# Designing a minibinder for a SnoaL-like domain from Palleronia

The site on this SnoaL-like domain-containing protein from Palleronia poses a mixed chemical problem. Its strands expose hydrophobic side chains among small hydroxyl groups and charges, and a helical binder has to cover the former while accommodating the latter. The structures and binding changes described here all come from a computational model of the interface, and none is measured.

Target sequence: MPEIDFQSWIDARSKSFFDYDFDKHLTLVHLPFAIATRTAVFVVEDEDKLRVGFNAWSDMLKSQRATDMICTARKVDPIGDDMIAGTFDTEILRGAVRVCNPYRSTATLRKVDGTWKAISIANGLMNSTWPFVLPNVDRDSGGQELIWTGDTDPTGENDG

Starting binder, 64 residues: SKMTPKEAKKEMKEIFEELKEKGKLTMATFAAELAKVAGDDPALLKAHAETIKELRDEIEEAEQ

A model of the two together, with the target as the first chain:
């Protein structure tokens, strides 16, 4: 019998970013944590490196005035008794407008001391540097093509 | 005591071919094999994630 609702897990992860709740986020992620984008690999070995990535993503959502980060589970596969893999699509919205193109990710979760934590994610982003300061979903672009508002530069490392 | 990153990449490419041959290759099944082999070793996790990145397009084609 599955002991986890993957949709509930990924919803909690999304909420943690909007709430700036790193303590909650840390309960959802195992360390070391591996991330594969389409262009690069990152291994997050410690809490400080995870916090840098968490803060950057949360700051991105705020700077883009995102109202929703909707992660929809598409397929969940149990893997033995204590692991699952969940494939999900992400939509980041400002009201009815997409902040970026939707992208697909697969998270692998392991049950650690009764708590389900992500040990890896392969996402559909093209981001090639850590932390991710904006989502890049274009296959051939290393740059960021998000909306320019004129009030705040949504790109670059200084948005932090 | 554990395999090297080079040995891990070789094993994961063999697993890739096996899953593909059996019609079971998805990002989920492949990423799960990464997790089983790598455990908590950062170097092995890196090697396996690099293999996913290298084979990403083929994995996505197989899912179609």
């Amino acid at each position: 019998m599955p002991e986890i609702d993957f949709q509930s897990w990924i919803d909690a992860r999304s909420k943690s970013f909007f709430d700036y709740d790193f303590d909650k986020h840390l309960t959802l992620v195992h360390l070391p944590f591996a991330i594969a984008t389409r262009t690069a690999v990152f291994v997050v070995e410690d809490e400080d490196k995870l916090r840098v990535g968490f803060n950057a993503w949360s700051d991105m959502l705020k700077s883009q005035r995102a109202t929703d980060m909707i992660c929809t589970a598409r397929k969940v596969d149990p893997i033995g008794d204590d692991m699952i893999a969940g494939t999900f699509d992400t939509e980041i919205l400002r009201g009815a407008v997409r902040v970026c193109n939707p992208y697909r990710s697969t998270a692998t979760l392991r049950k650690v001391d009764g708590t389900w934590k992500a040990i890896s994610i392969a996402n559909g982003l093209m981001n090639s540097t850590w932390p991710f300061v904006l989502p890049n979903v274009d296959r051939d672009s290393g740059g960021q093509e998000l909306i320019w508002t004129g009030d705040t530069d949504p790109t670059g490392e200084n948005d932090g | 005591s554990k395999m090297t990153p080079k040995e891990a990449k070789k094993e994961m490419k063999e697993i890739f071919e096996e899953l593909k041959e059996k019609g079971k290759l998805t990002m989920a099944t492949f990423a799960a094999e990464l997790a089983k082999v790598a455990g908590d070793d950062p170097a092995l996790l890196k090697a396996h994630a690099e293999t996913i990145k290298e084979l990403r397009d083929e994995i996505e084609e197989a899912e179609q």

At the start, binder helix 2 lies across target I79, M83, T106 and I119, while helix 3 runs from target P32 past V41 to R38. Each round edits the parent, meaning the best design so far.

## Helix 2 and the strands around D77

Round 1 pairs A28V with R56S, and the parent is predicted to remain the better binder. On helix 2, valine turns a glancing contact into packing against target D77, A85 and G86. On helix 3, serine gives up the arginine's packing on target R38 and its hydrogen bond to the N123 backbone. Binder L45 also loses target A34. The shortening at 56 is a plausible cost, though neither edit is isolated.

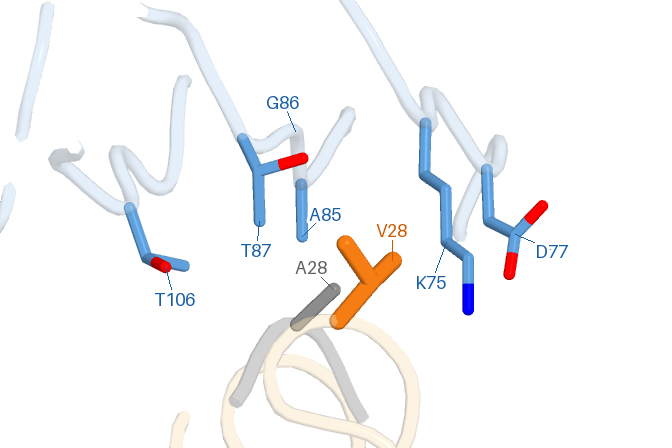
A28V near target D77, A85 and G86, with the old side chain gray, the new one orange and target residues blue. In every panel, a dashed line is a polar contact in that particular model; the text follows the consensus of the predictions, so the two can differ.

Round 2 brings A32L and L55K, and the binder is now predicted to engage the target more readily. A32 on helix 2 reaches only target I79, whereas leucine also covers D77, M83, I84 and A85. Position 55 on helix 3 has no steady contact either way. Fuller coverage of a largely hydrophobic patch probably explains the gain, despite L45 again losing target A34. Both edits carry forward.

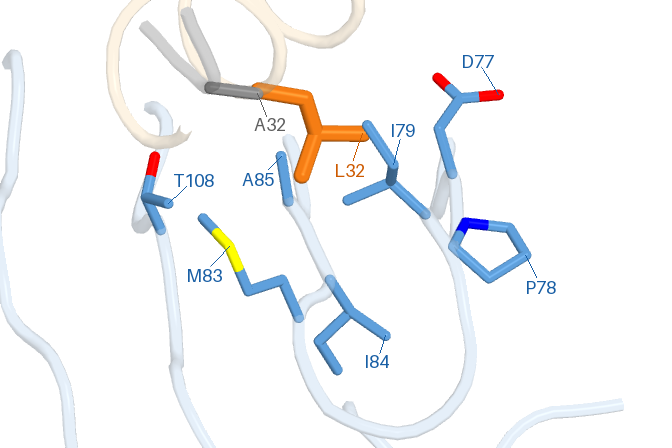
A32L beside target D77, I79, M83, I84 and A85.

## Helix 3 beside V43 and S120

For round 3, K46R with H48L, the bottom line is much poorer predicted binding. In the parent, K46 packs on target V43 and H48 grazes target S120. The variant has no reliable docked arrangement, so its contacts cannot tell us which edit is responsible.

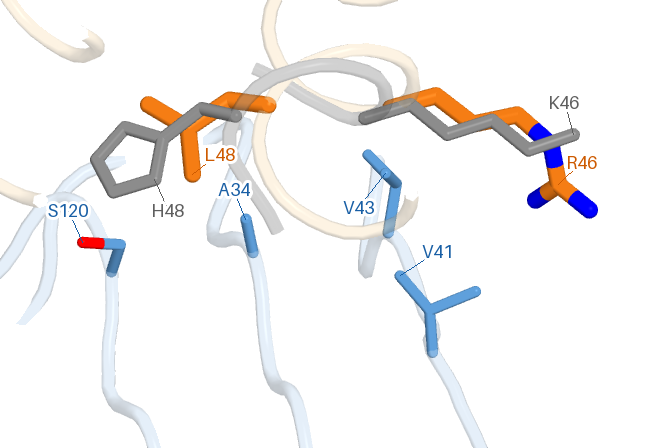
K46R and H48L with target A34, V41, V43 and S120.

In round 4, the variant carrying only H48L is expected to bind far less avidly than the parent. Again the model cannot place it convincingly, so this edit suffices to account for round 3. Histidine can hydrogen-bond with a hydroxyl and leucine cannot, which may make the light contact with target S120 more important than it looks.

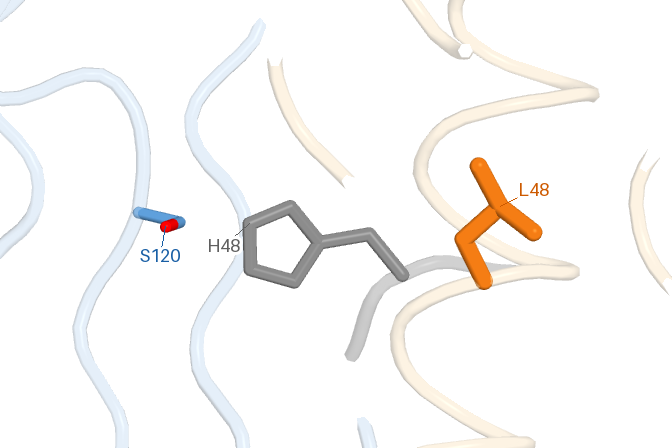
H48L next to target S120.

## Around the edges of the site

Round 5 combines A28V with E50D, and the result is expected to match the parent. Valine extends the contact at 28 from target D77 to K75, A85 and G86. On helix 3, the shorter aspartate nearly lets go of target V41, while binder R56 picks up target A122. The effects may cancel or may all be small, and neither edit is kept.

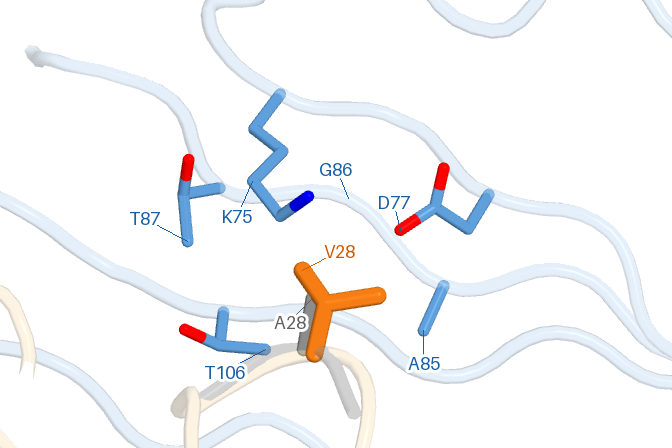
A28V among target K75, D77, A85 and G86.

With A31N and E60D in round 6, the binder is modelled to bind much less readily. A31 on helix 2 sits just within reach of target T108, and E60 on helix 3 forms a salt bridge with target R38. No dependable complex emerges. Asparagine may crowd a tight space, or aspartate may fall short of the arginine.

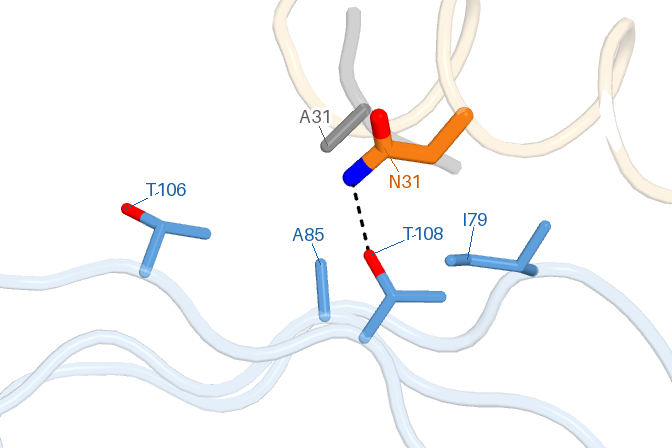
A31N near target I79, A85, T106 and T108.

Round 7's E17K leaves predicted binding essentially unaffected. This helix 1 position has no steady target contact with either charge. Binder A28 gains packing on target A85 without evident benefit, and the parent stays.

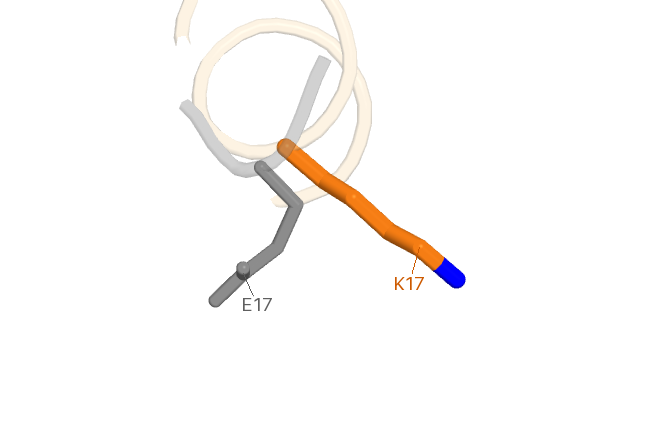
E17K, with no target residue close enough to draw.

The R56E variant of round 8 is predicted to bind far less avidly than the parent, and it yields no trustworthy pose. R56 lies near target R38, so swapping a like charge for an opposite one looks attractive. But R56 also packs on that residue and hydrogen-bonds to the target N123 backbone. Its reach and hydrogen-bond donors seem to outweigh the repulsion, a reading that also fits the serine in round 1.

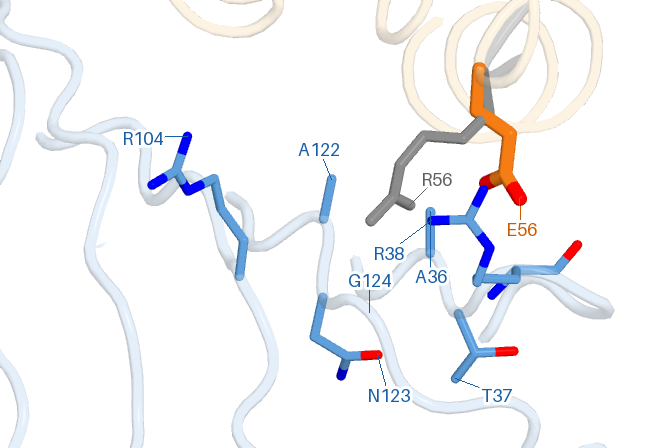
R56E laid onto the parent's pose, near target A36, R38, A122 and N123.

## The V41–V43 strand and the face of helix 2

Round 9 introduces A31S and K46R, and the variant is predicted to outperform the parent. Serine lightly touches target T106 as well as T108, placing a small hydroxyl beside two threonines. Arginine packs on target V43 as lysine does. These modest changes do not reveal which edit helps, and both carry forward.

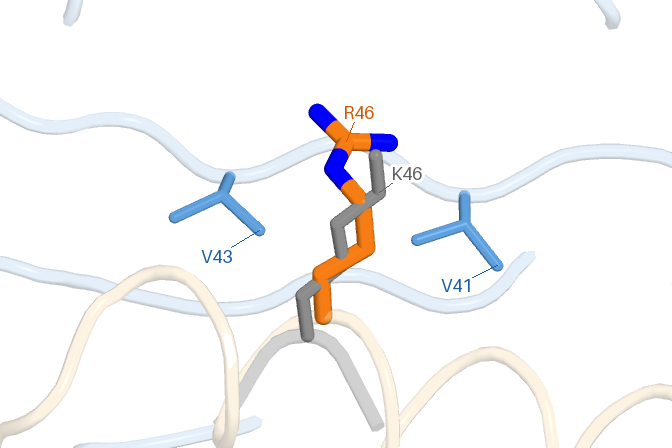
K46R beside target V41 and V43.

After T51V in round 10, the binder is expected to bind as before. Neither threonine nor the similarly shaped valine makes steady target contact from this helix 3 position, so the hydroxyl appears dispensable. The parent keeps T51.

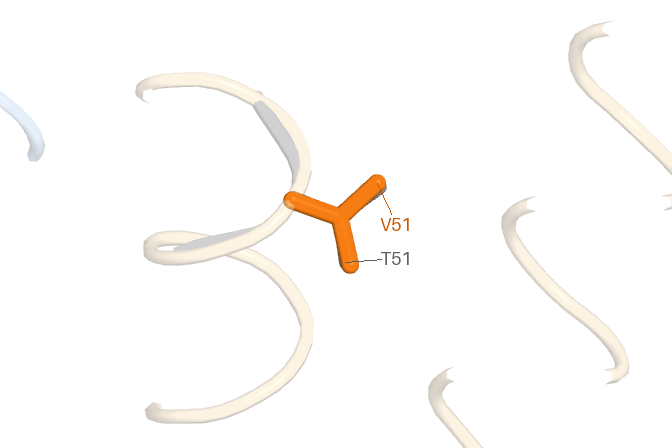
T51V, with no target residue near enough to show.

Round 11 tests R46K with E50I, and the computed verdict is poorer binding. Lysine still packs on target V43 and isoleucine replaces glutamate against target V41, while binder P42 loses its contact with target E45. Pairing isoleucine with valine seems sensible, but any benefit fails to show. The contacts do not apportion the loss between the edits.

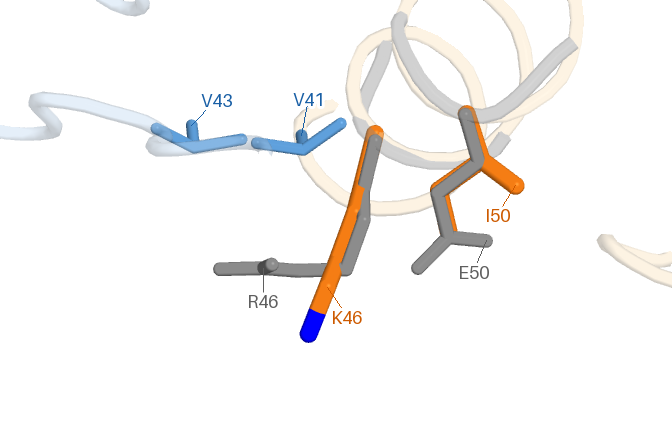
R46K and E50I against target V41 and V43.

The E33K variant of round 12 is predicted to bind more avidly than the parent. On helix 2, glutamate only brushes target I79 and lysine has no steady contact, although binder K36 gains packing on target M83. The benefit may come from that adjustment, or from a more favorable charge near a target segment containing D77, D81 and D82. E33K carries forward.

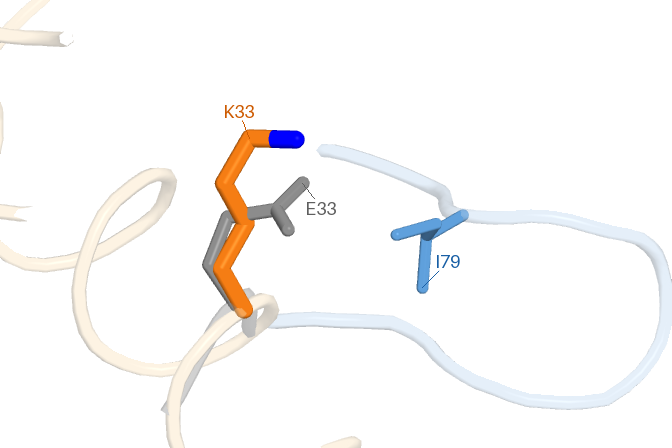
E33K near target I79.

## The R38 loop and the M83 patch

Round 13 applies K53P and D57A to helix 3, and the parent is predicted to be by far the better binder. K53 lies along target R38, T39, A40 and V41, while D57 now only skims R38. The variant has no credible binding pose. Proline is the likelier cause, since it removes the long side chain and tends to disrupt a helix, but it is not tested alone.

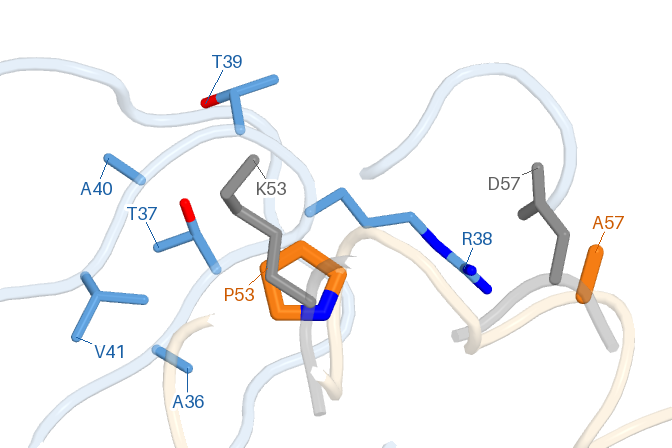
K53P and D57A beside target R38, T39, A40 and V41.

Given A35Y and E60S in round 14, the binder is modelled to bind much less readily. A35 on helix 2 lightly touches target M83, T108, R110 and I119. Tyrosine instead packs on target D82 and M83, and the binder shifts, pulling L32 off target D77, M83 and I84. Serine at 60 forfeits the salt bridge to target R38. New contacts from binder R46 and R56 do not compensate, and the ring probably demands more room than the original pose allows.

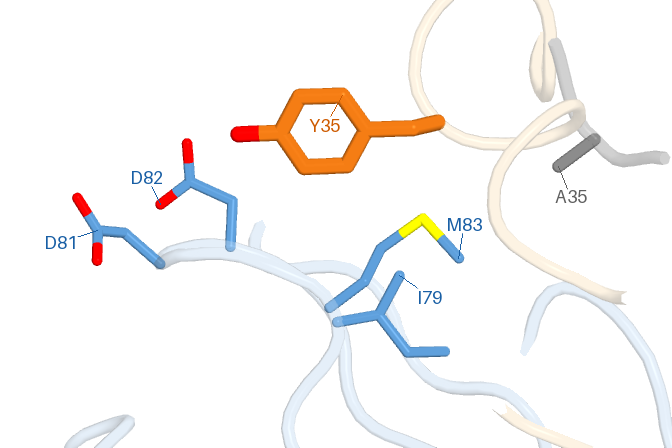
A35Y near target I79, D82 and M83, with the old binder laid onto the new pose.

For K36V with R46F in round 15, the prediction is sharply poorer binding, with no convincing complex. In the parent, K36 packs on target I79 and M83, and R46 on target V43. Valine may be too short and phenylalanine too bulky to replace these flexible chains, though their effects cannot be separated.

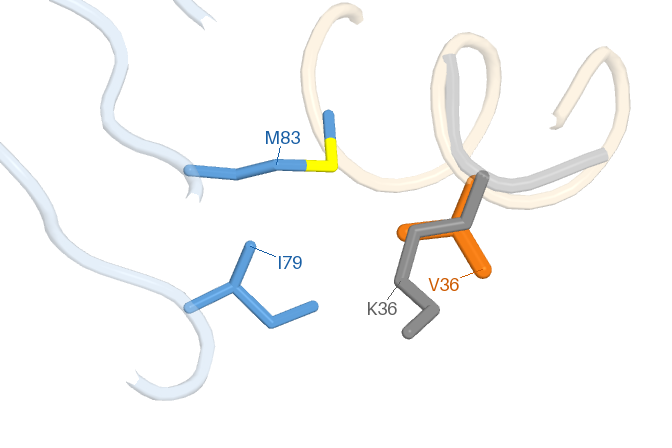
K36V laid onto the parent's pose beside target I79 and M83.

In round 16, the K53D and E60A variant is expected to bind far less avidly than the parent. Aspartate forms a salt bridge with target R38, but gives up the lysine's packing along R38 to V41, and alanine removes the existing bridge from 60. Binder L32 loses target D77 and K36 loses target I79. New hydrogen bonds from binder S31 to target T108, and from R46 to the target V41 backbone, apparently cannot make up the difference.

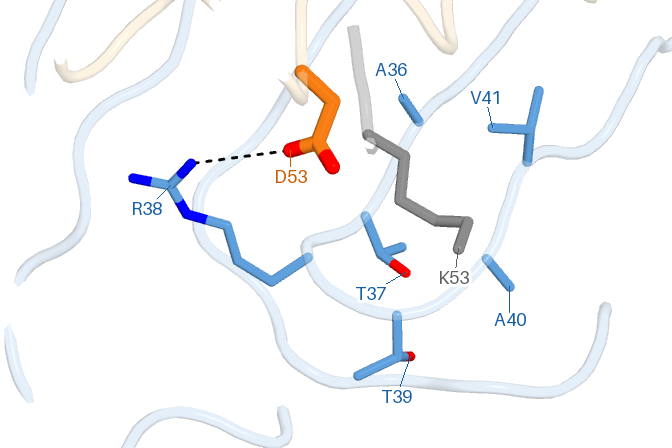
K53D beside target R38, T39, A40 and V41.

## What this target wants

The best design comes from round 12 and carries A31S, A32L, E33K, K46R and L55K. It has a confidently modelled interface and is predicted to bind far better than the start.

Final binder: SKMTPKEAKKEMKEIFEELKEKGKLTMATFSLKLAKVAGDDPALLRAHAETIKEKRDEIEEAEQ

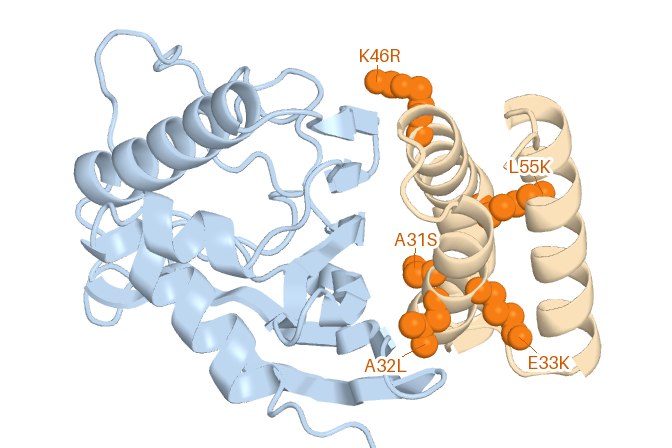
The final complex, with the target pale blue, the binder pale orange and side chains that differ from the start as orange spheres.

On helix 2, the predictions favor leucine at 32 over the target's I79–A85 patch, a long chain at 36, small residues at 31 and 35, and lysine over glutamate at 33. Binder M27 covers target T106 and A122, and D40 in the following loop pairs with target H30 and R110.

On helix 3, they favor keeping H48, which hydrogen-bonds to target S120 in the final model, and R56, which bonds to the target backbone at A36 and N123. Less certain, because they are edited only in pairs, are arginine at 46 on target V43, lysine at 53 along the R38 loop and glutamate at 60 opposite R38.

The predictions argue against leucine at 48 and glutamate at 56 and, more tentatively, against bulk at 35 or proline in helix 3. Above all, they caution against trading established packing or hydrogen bonds for an appealing charge pair.